# Shaping a minibinder against a DinB family protein

A tyrosine on a loop of the target, a DinB family protein, sits where an aromatic patch meets a run of polar and charged residues. An 81-residue minibinder is modelled across both surfaces. Every structure here is computed, and every verdict on binding comes from a prediction, with nothing measured.

Target sequence: METTQISKQETFMGKEDLLNHWLGHRNLTRRVIEKFPEKELFEFSVEGMRPFSDMVKELLSIAGPGLYGIVNRSEEAYNHDLNLNTKAELLAKWDEETPAIIDLYNKIPEKDFPKNYNLFGQYNFPIKDNILYFIDNEIHHRAQGYVYLRALGIEPPFFWER

Starting binder: SEKQRRNMMRYLRRQGRKEYKRVERRMAEAGVTDPDDVLREFRRRFGRMYLENGHDDPFLRLTEAQVDEFWRAFDREIRRQ

That tyrosine is the target's Tyr78. The binder's first helix runs past it, its second helix faces the target's Glu47 and Arg50, and the loop that follows reaches the aromatic patch. All changes are in the binder, and each variant is compared with the incumbent, the best design so far.

## The aromatic patch and its edges

What does Arg25→His + Phe59→Tyr + Arg61→Tyr do? Predicted affinity is lower, and the binder finds no reliable placement. Binder Phe59 had nestled among the target's Ile62, Tyr78, Leu119, Phe120, Gln122, Tyr123 and Tyr133, where an added hydroxyl may be hard to accommodate. Arg25 had paired with target Glu43, while Arg61 only grazed target Tyr123. Their effects cannot be separated.

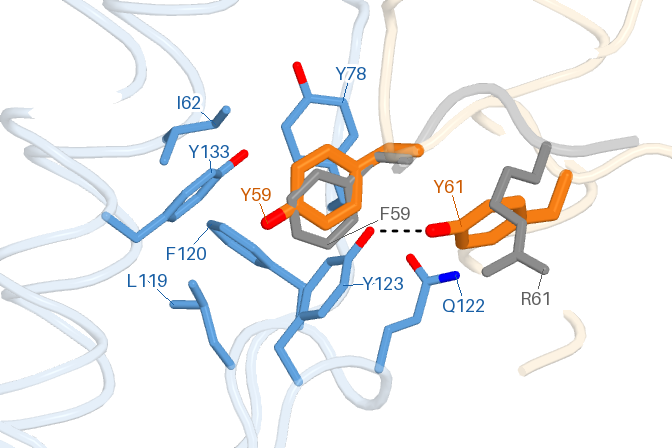
Phe59→Tyr and Arg61→Tyr near target Tyr78, Phe120 and Tyr123, with old side chains gray, new ones orange and target residues blue. The close-ups each come from a single predicted structure, whose polar contacts are dashed; the text goes by what most predictions agree on, which may be fewer bonds.

How does Gln4→Ile + Arg22→Met + Asp57→Asn fare? It is computed to be favorable and becomes the incumbent. Ile4 and Met22 give up hydrogen bonds but still rest against target Ala77 and Glu43, respectively. Binder Asp57 had formed a salt bridge with target Arg50 while sitting close to the like-charged Glu58. Neutral Asn57 sheds both interactions and hydrogen-bonds to target Tyr78 in place of His80. Relief of repulsion is a plausible contributor.

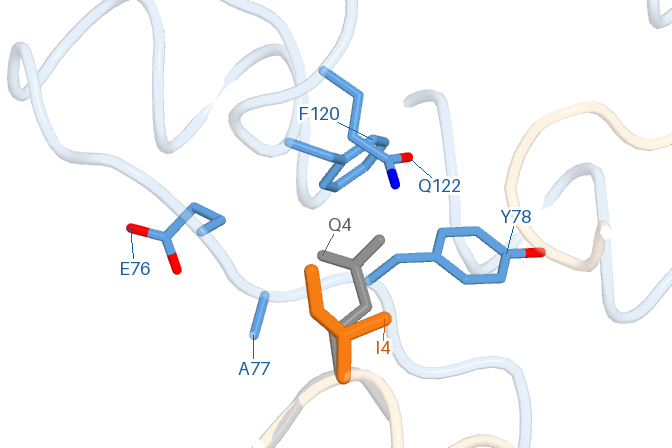
Gln4→Ile beside target Ala77, Tyr78 and Gln122.

## The charged contacts

What follows from Arg14→Gln + Arg48→Glu? The predicted effect is strongly negative, with no dependable pose. The two arginines had formed salt bridges with target Asp81 and Glu47, respectively. Glutamine cannot supply the charge and glutamate reverses it, probably turning attraction to Glu47 into repulsion.

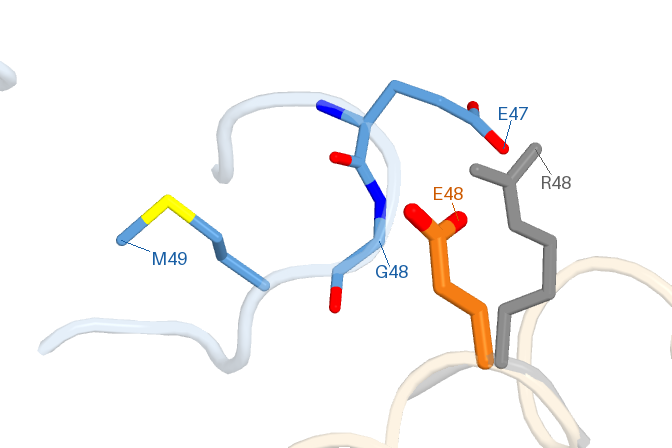
Arg48→Glu near target Glu47, with the variant laid onto the earlier design's pose.

Where does Asn7→Ser + Asp56→Glu lead? Predicted affinity is lower. Asn7 had hydrogen-bonded to the backbone of target Tyr78, which the shorter serine only brushes. Glu56 keeps the hydrogen bonds to target His140 and Gln144 and escapes the nearby charge of Glu58, but loses the salt bridge to Arg50. Side-chain reach may matter at either position.

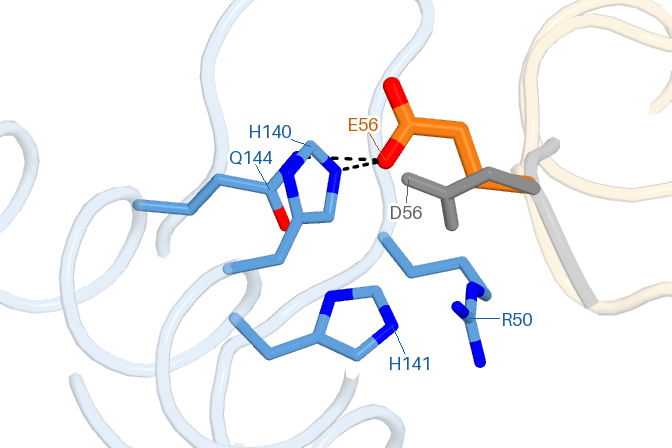
Asp56→Glu among target Arg50, His140 and Gln144.

## The first helix and binder position 49

What about Lys3→Glu + Lys18→Arg + Met49→Gln? This is computed to be very unfavorable, and no trustworthy complex emerges. Lys3 had leaned on target Ala77, and Lys18 had hydrogen-bonded to target Asn85 near the like-charged Lys57. The binder's Met49 had lain against the target's own Met49 and Pro51, a nonpolar contact that glutamine might weaken.

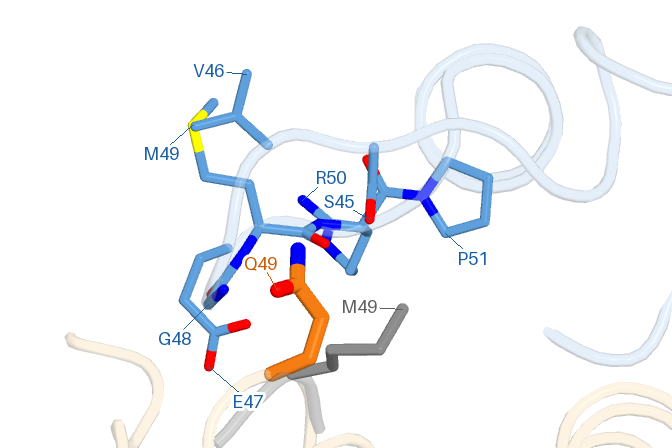
Met49→Gln near target Met49 and Pro51, with the variant laid onto the earlier design's pose.

And Lys18→Arg + Met49→Gln on their own? Predicted affinity is again far lower, and the placement again uncertain. Disturbing the binder's contacts near target Asn85 and Pro51 is enough in this background, so the setback does not require Glu3.

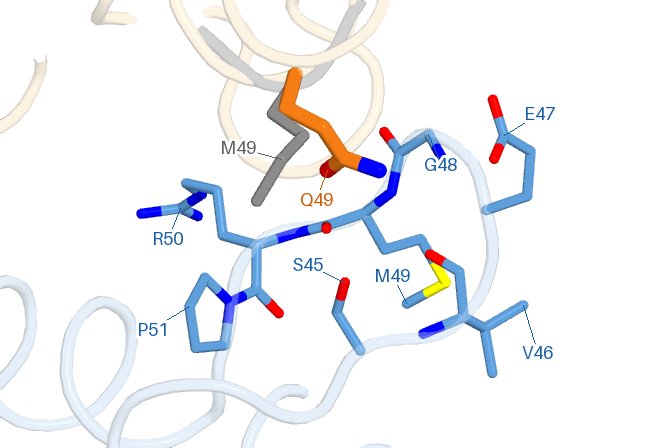
Met49→Gln by the target's Ser45 to Pro51 stretch, with the variant laid onto the earlier design's pose.

What comes of Lys3→Glu + Arg13→Met? The predicted effect is positive, and both changes are carried forward. Glu3 rests on target Ala77 as the lysine did, and position 13 has no consistent contact before or after. The contacts do not explain the gain, though less crowding of positive charge along the helix is one possibility.

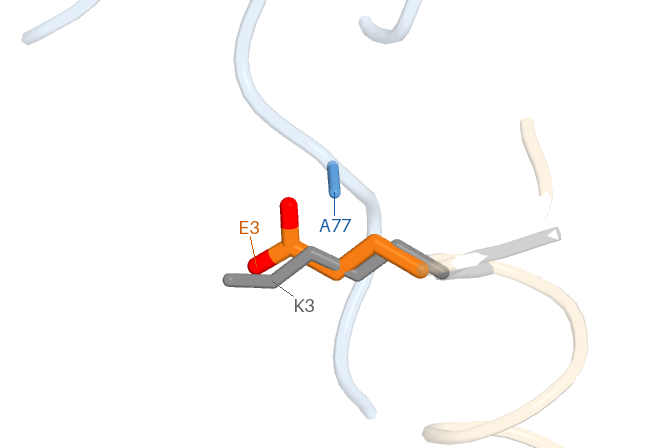
Lys3→Glu beside target Ala77.

What does Lys18→Arg + Met49→Gln do in this incumbent? Predicted affinity is higher, and the pair is kept. Arg18 preserves the lysine's contacts. Gln49 loses touch with target Pro51 but stays against Gly48 and Met49, adding hydrogen bonds to Ser45 and the backbone of target Met49. An amide seems well suited to this loop's polar groups.

Yet this variant differs from the earlier Lys3→Glu + Lys18→Arg + Met49→Gln variant only by Met13. A residue with no steady target contact can evidently alter how other changes are predicted to behave.

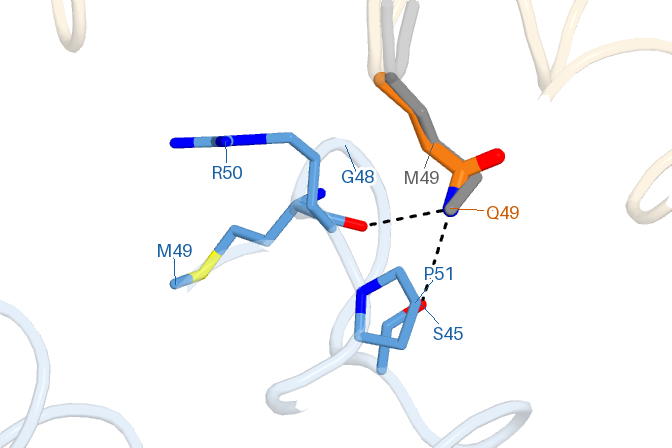
Met49→Gln beside target Ser45, Gly48 and Met49.

How is Tyr11→Lys + Gln15→His + Gln49→Leu received? It is computed to be strongly unfavorable, with no credible binding position. Tyr11 had hydrogen-bonded to target Asp54 while lying against His80 and Asp81, a double role that lysine is unlikely to fill. Leucine cannot make the side-chain hydrogen bonds of Gln49. Gln15 had scarcely reached the target, so the other two are likelier causes.

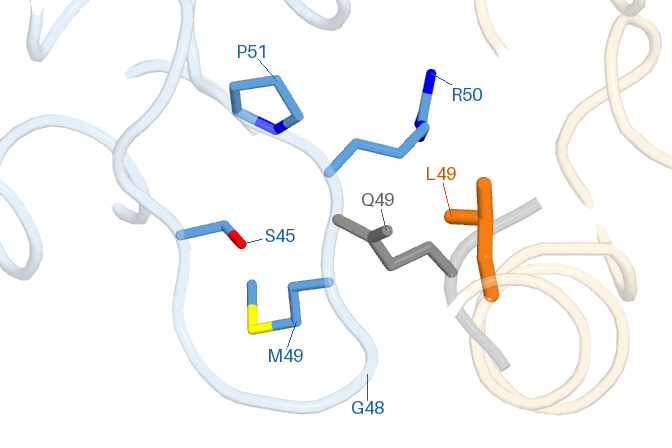
Gln49→Leu near target Ser45, Gly48 and Met49, with the variant laid onto the earlier design's pose.

## Around the target's Glu47 and Arg50

What happens with Arg44→Gln + Leu60→Glu? Predicted affinity is much lower, and the model cannot settle on a pose. Neutral glutamine cannot keep Arg44's salt bridge to target Glu47. Leu60 had covered target Tyr78 and His80, and placing a carboxylate against those rings probably carries a cost in lost hydration.

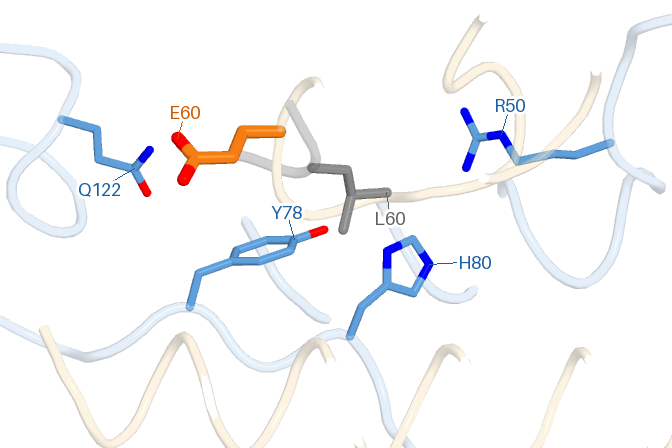
Leu60→Glu near target Tyr78 and His80, with the variant laid onto the earlier design's pose.

What is the effect of Arg25→His + Arg48→Lys? The predicted effect is negative. Lys48 keeps the salt bridge to target Glu47. His25 drops out of the interface, losing both the bridge to target Glu43 and an awkward approach to Lys39, while binder Asn57 loses a hydrogen bond to target Glu58. The missing bridge is a reasonable suspect, though lysine may also be an imperfect substitute for arginine.

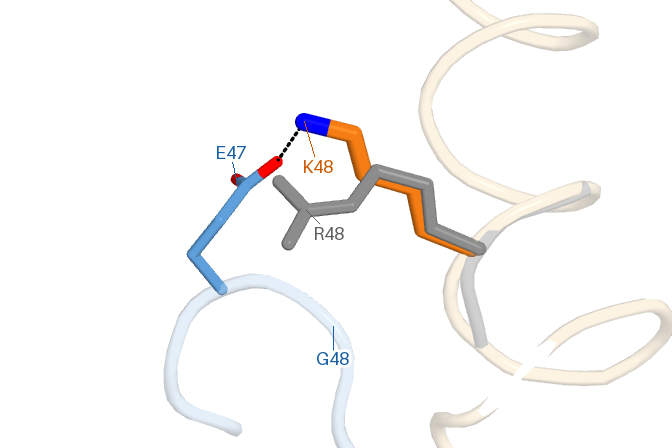
Arg48→Lys beside target Glu47 and Gly48.

How does Glu3→Phe + Tyr50→Leu compare? Predicted affinity is far lower. Phe3 still meets only target Ala77, whereas Leu50 loses the tyrosine's contact with target Arg50. An aromatic face probably suits that arginine better than a short branched chain does. The first helix also rearranges its hydrogen bonds, losing those from binder Tyr11 to target Asp54 and from binder Arg18 to target Asn85.

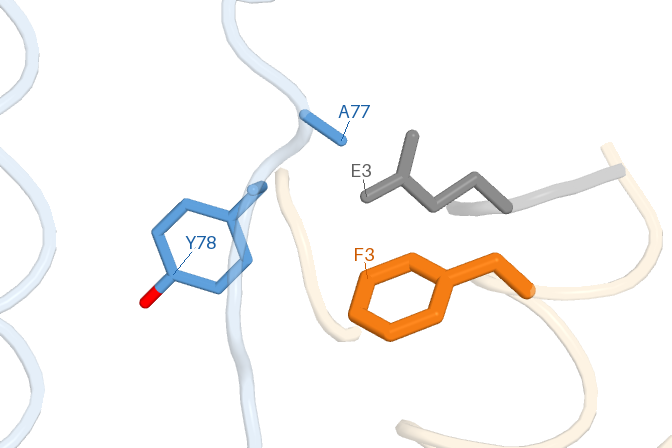
Glu3→Phe beside target Ala77 and Tyr78.

## The binder's loop and first helix

What does Arg18→Lys + Asn57→Tyr bring? The predicted effect is sharply negative. Lys18 makes the same contacts as the arginine. Tyr57 reaches target Tyr133 but forfeits the hydrogen bonds to Glu58 and Tyr78. Meanwhile binder Phe59 loses target Leu119 and Tyr133, and binder Leu60 loses His80, which suggests that the bulky ring displaces its neighbors.

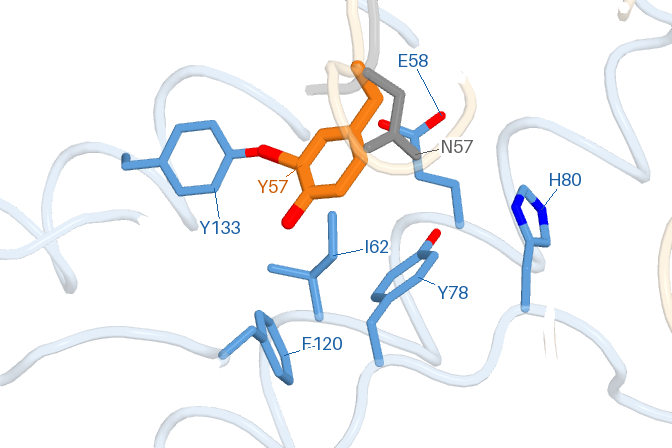
Asn57→Tyr among target Glu58, Tyr78 and Tyr133.

Where does Asn7→Pro + Arg14→Gln + Phe59→Tyr leave the design? Predicted affinity is much lower, with no convincing pose. Proline removes the amide that bonded to target Tyr78's backbone and may distort the helix. Gln14 lacks the charge to pair with target Asp81, and Tyr59 brings a hydroxyl into the aromatic patch. Any of these could be responsible.

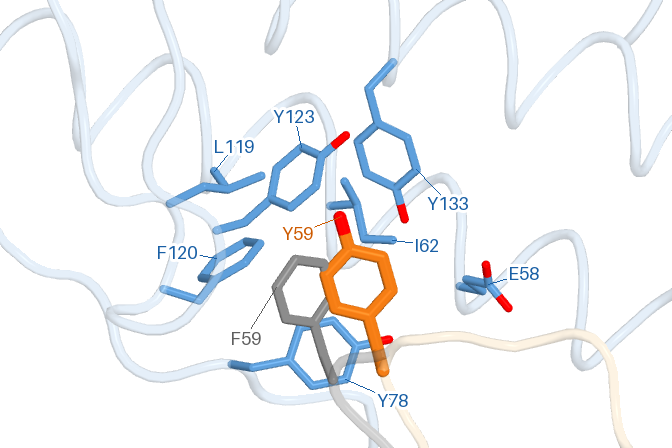
Phe59→Tyr near target Ile62, Phe120 and Tyr133, with the variant laid onto the earlier design's pose.

And what of Glu19→Leu + Met22→Arg + Glu69→Asp? It is computed to be highly unfavorable, leaving the placement unresolved. Glu19 had only skimmed target Pro51, Met22 had rested on target Glu43, and Glu69 had no lasting contact. Since the starting binder accommodated Arg22, the contacts offer little explanation.

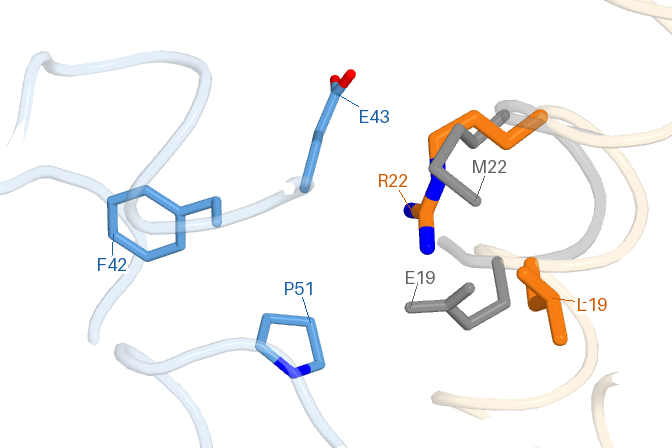
Met22→Arg and Glu19→Leu near target Phe42, Glu43 and Pro51.

## What this target asks of a binder

The best design carries Lys3→Glu + Gln4→Ile + Arg13→Met + Lys18→Arg + Arg22→Met + Met49→Gln + Asp57→Asn. Its interface is confidently modelled, and its predicted affinity is far higher than the starting binder's.

Final binder: SEEIRRNMMRYLMRQGRREYKMVERRMAEAGVTDPDDVLREFRRRFGRQYLENGHDNPFLRLTEAQVDEFWRAFDREIRRQ

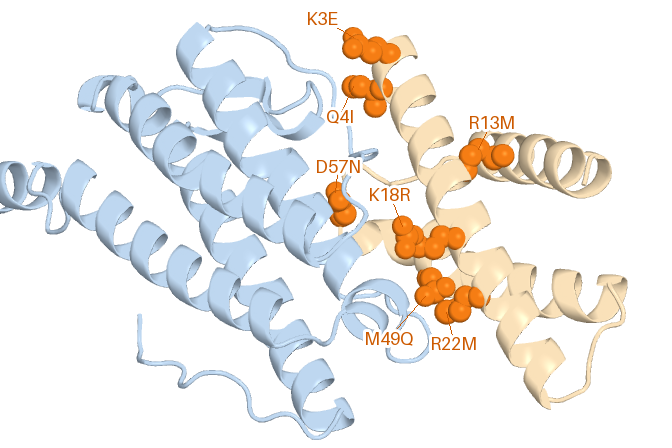
The whole final complex, with the target pale blue, the binder pale orange and side chains that differ from the start as orange spheres.

The predictions favor a nonpolar anchor in the binder's loop: Phe59 in the aromatic patch and Leu60 against target Tyr78 and His80, with a small neutral amide at position 57 beside target Glu58. They also favor binder arginines facing the target's acids, at 14 for Asp81, 25 for Glu43, and 44 and 48 for Glu47.

Between these sites, the preferred binder has Asn7 reaching target Tyr78's backbone, Tyr11 bonding to target Asp54, and Tyr50 against target Arg50. Gln49 suits the loop around target Ser45, but was favored only alongside Met13 and Arg18.

The predictions argue against bulk at binder position 57, added polarity at 59 or 60, proline in the first helix, and neutralizing or reversing the salt bridges to those acids. Because the changes came in groups, these preferences remain inferences, to be checked again in each new background.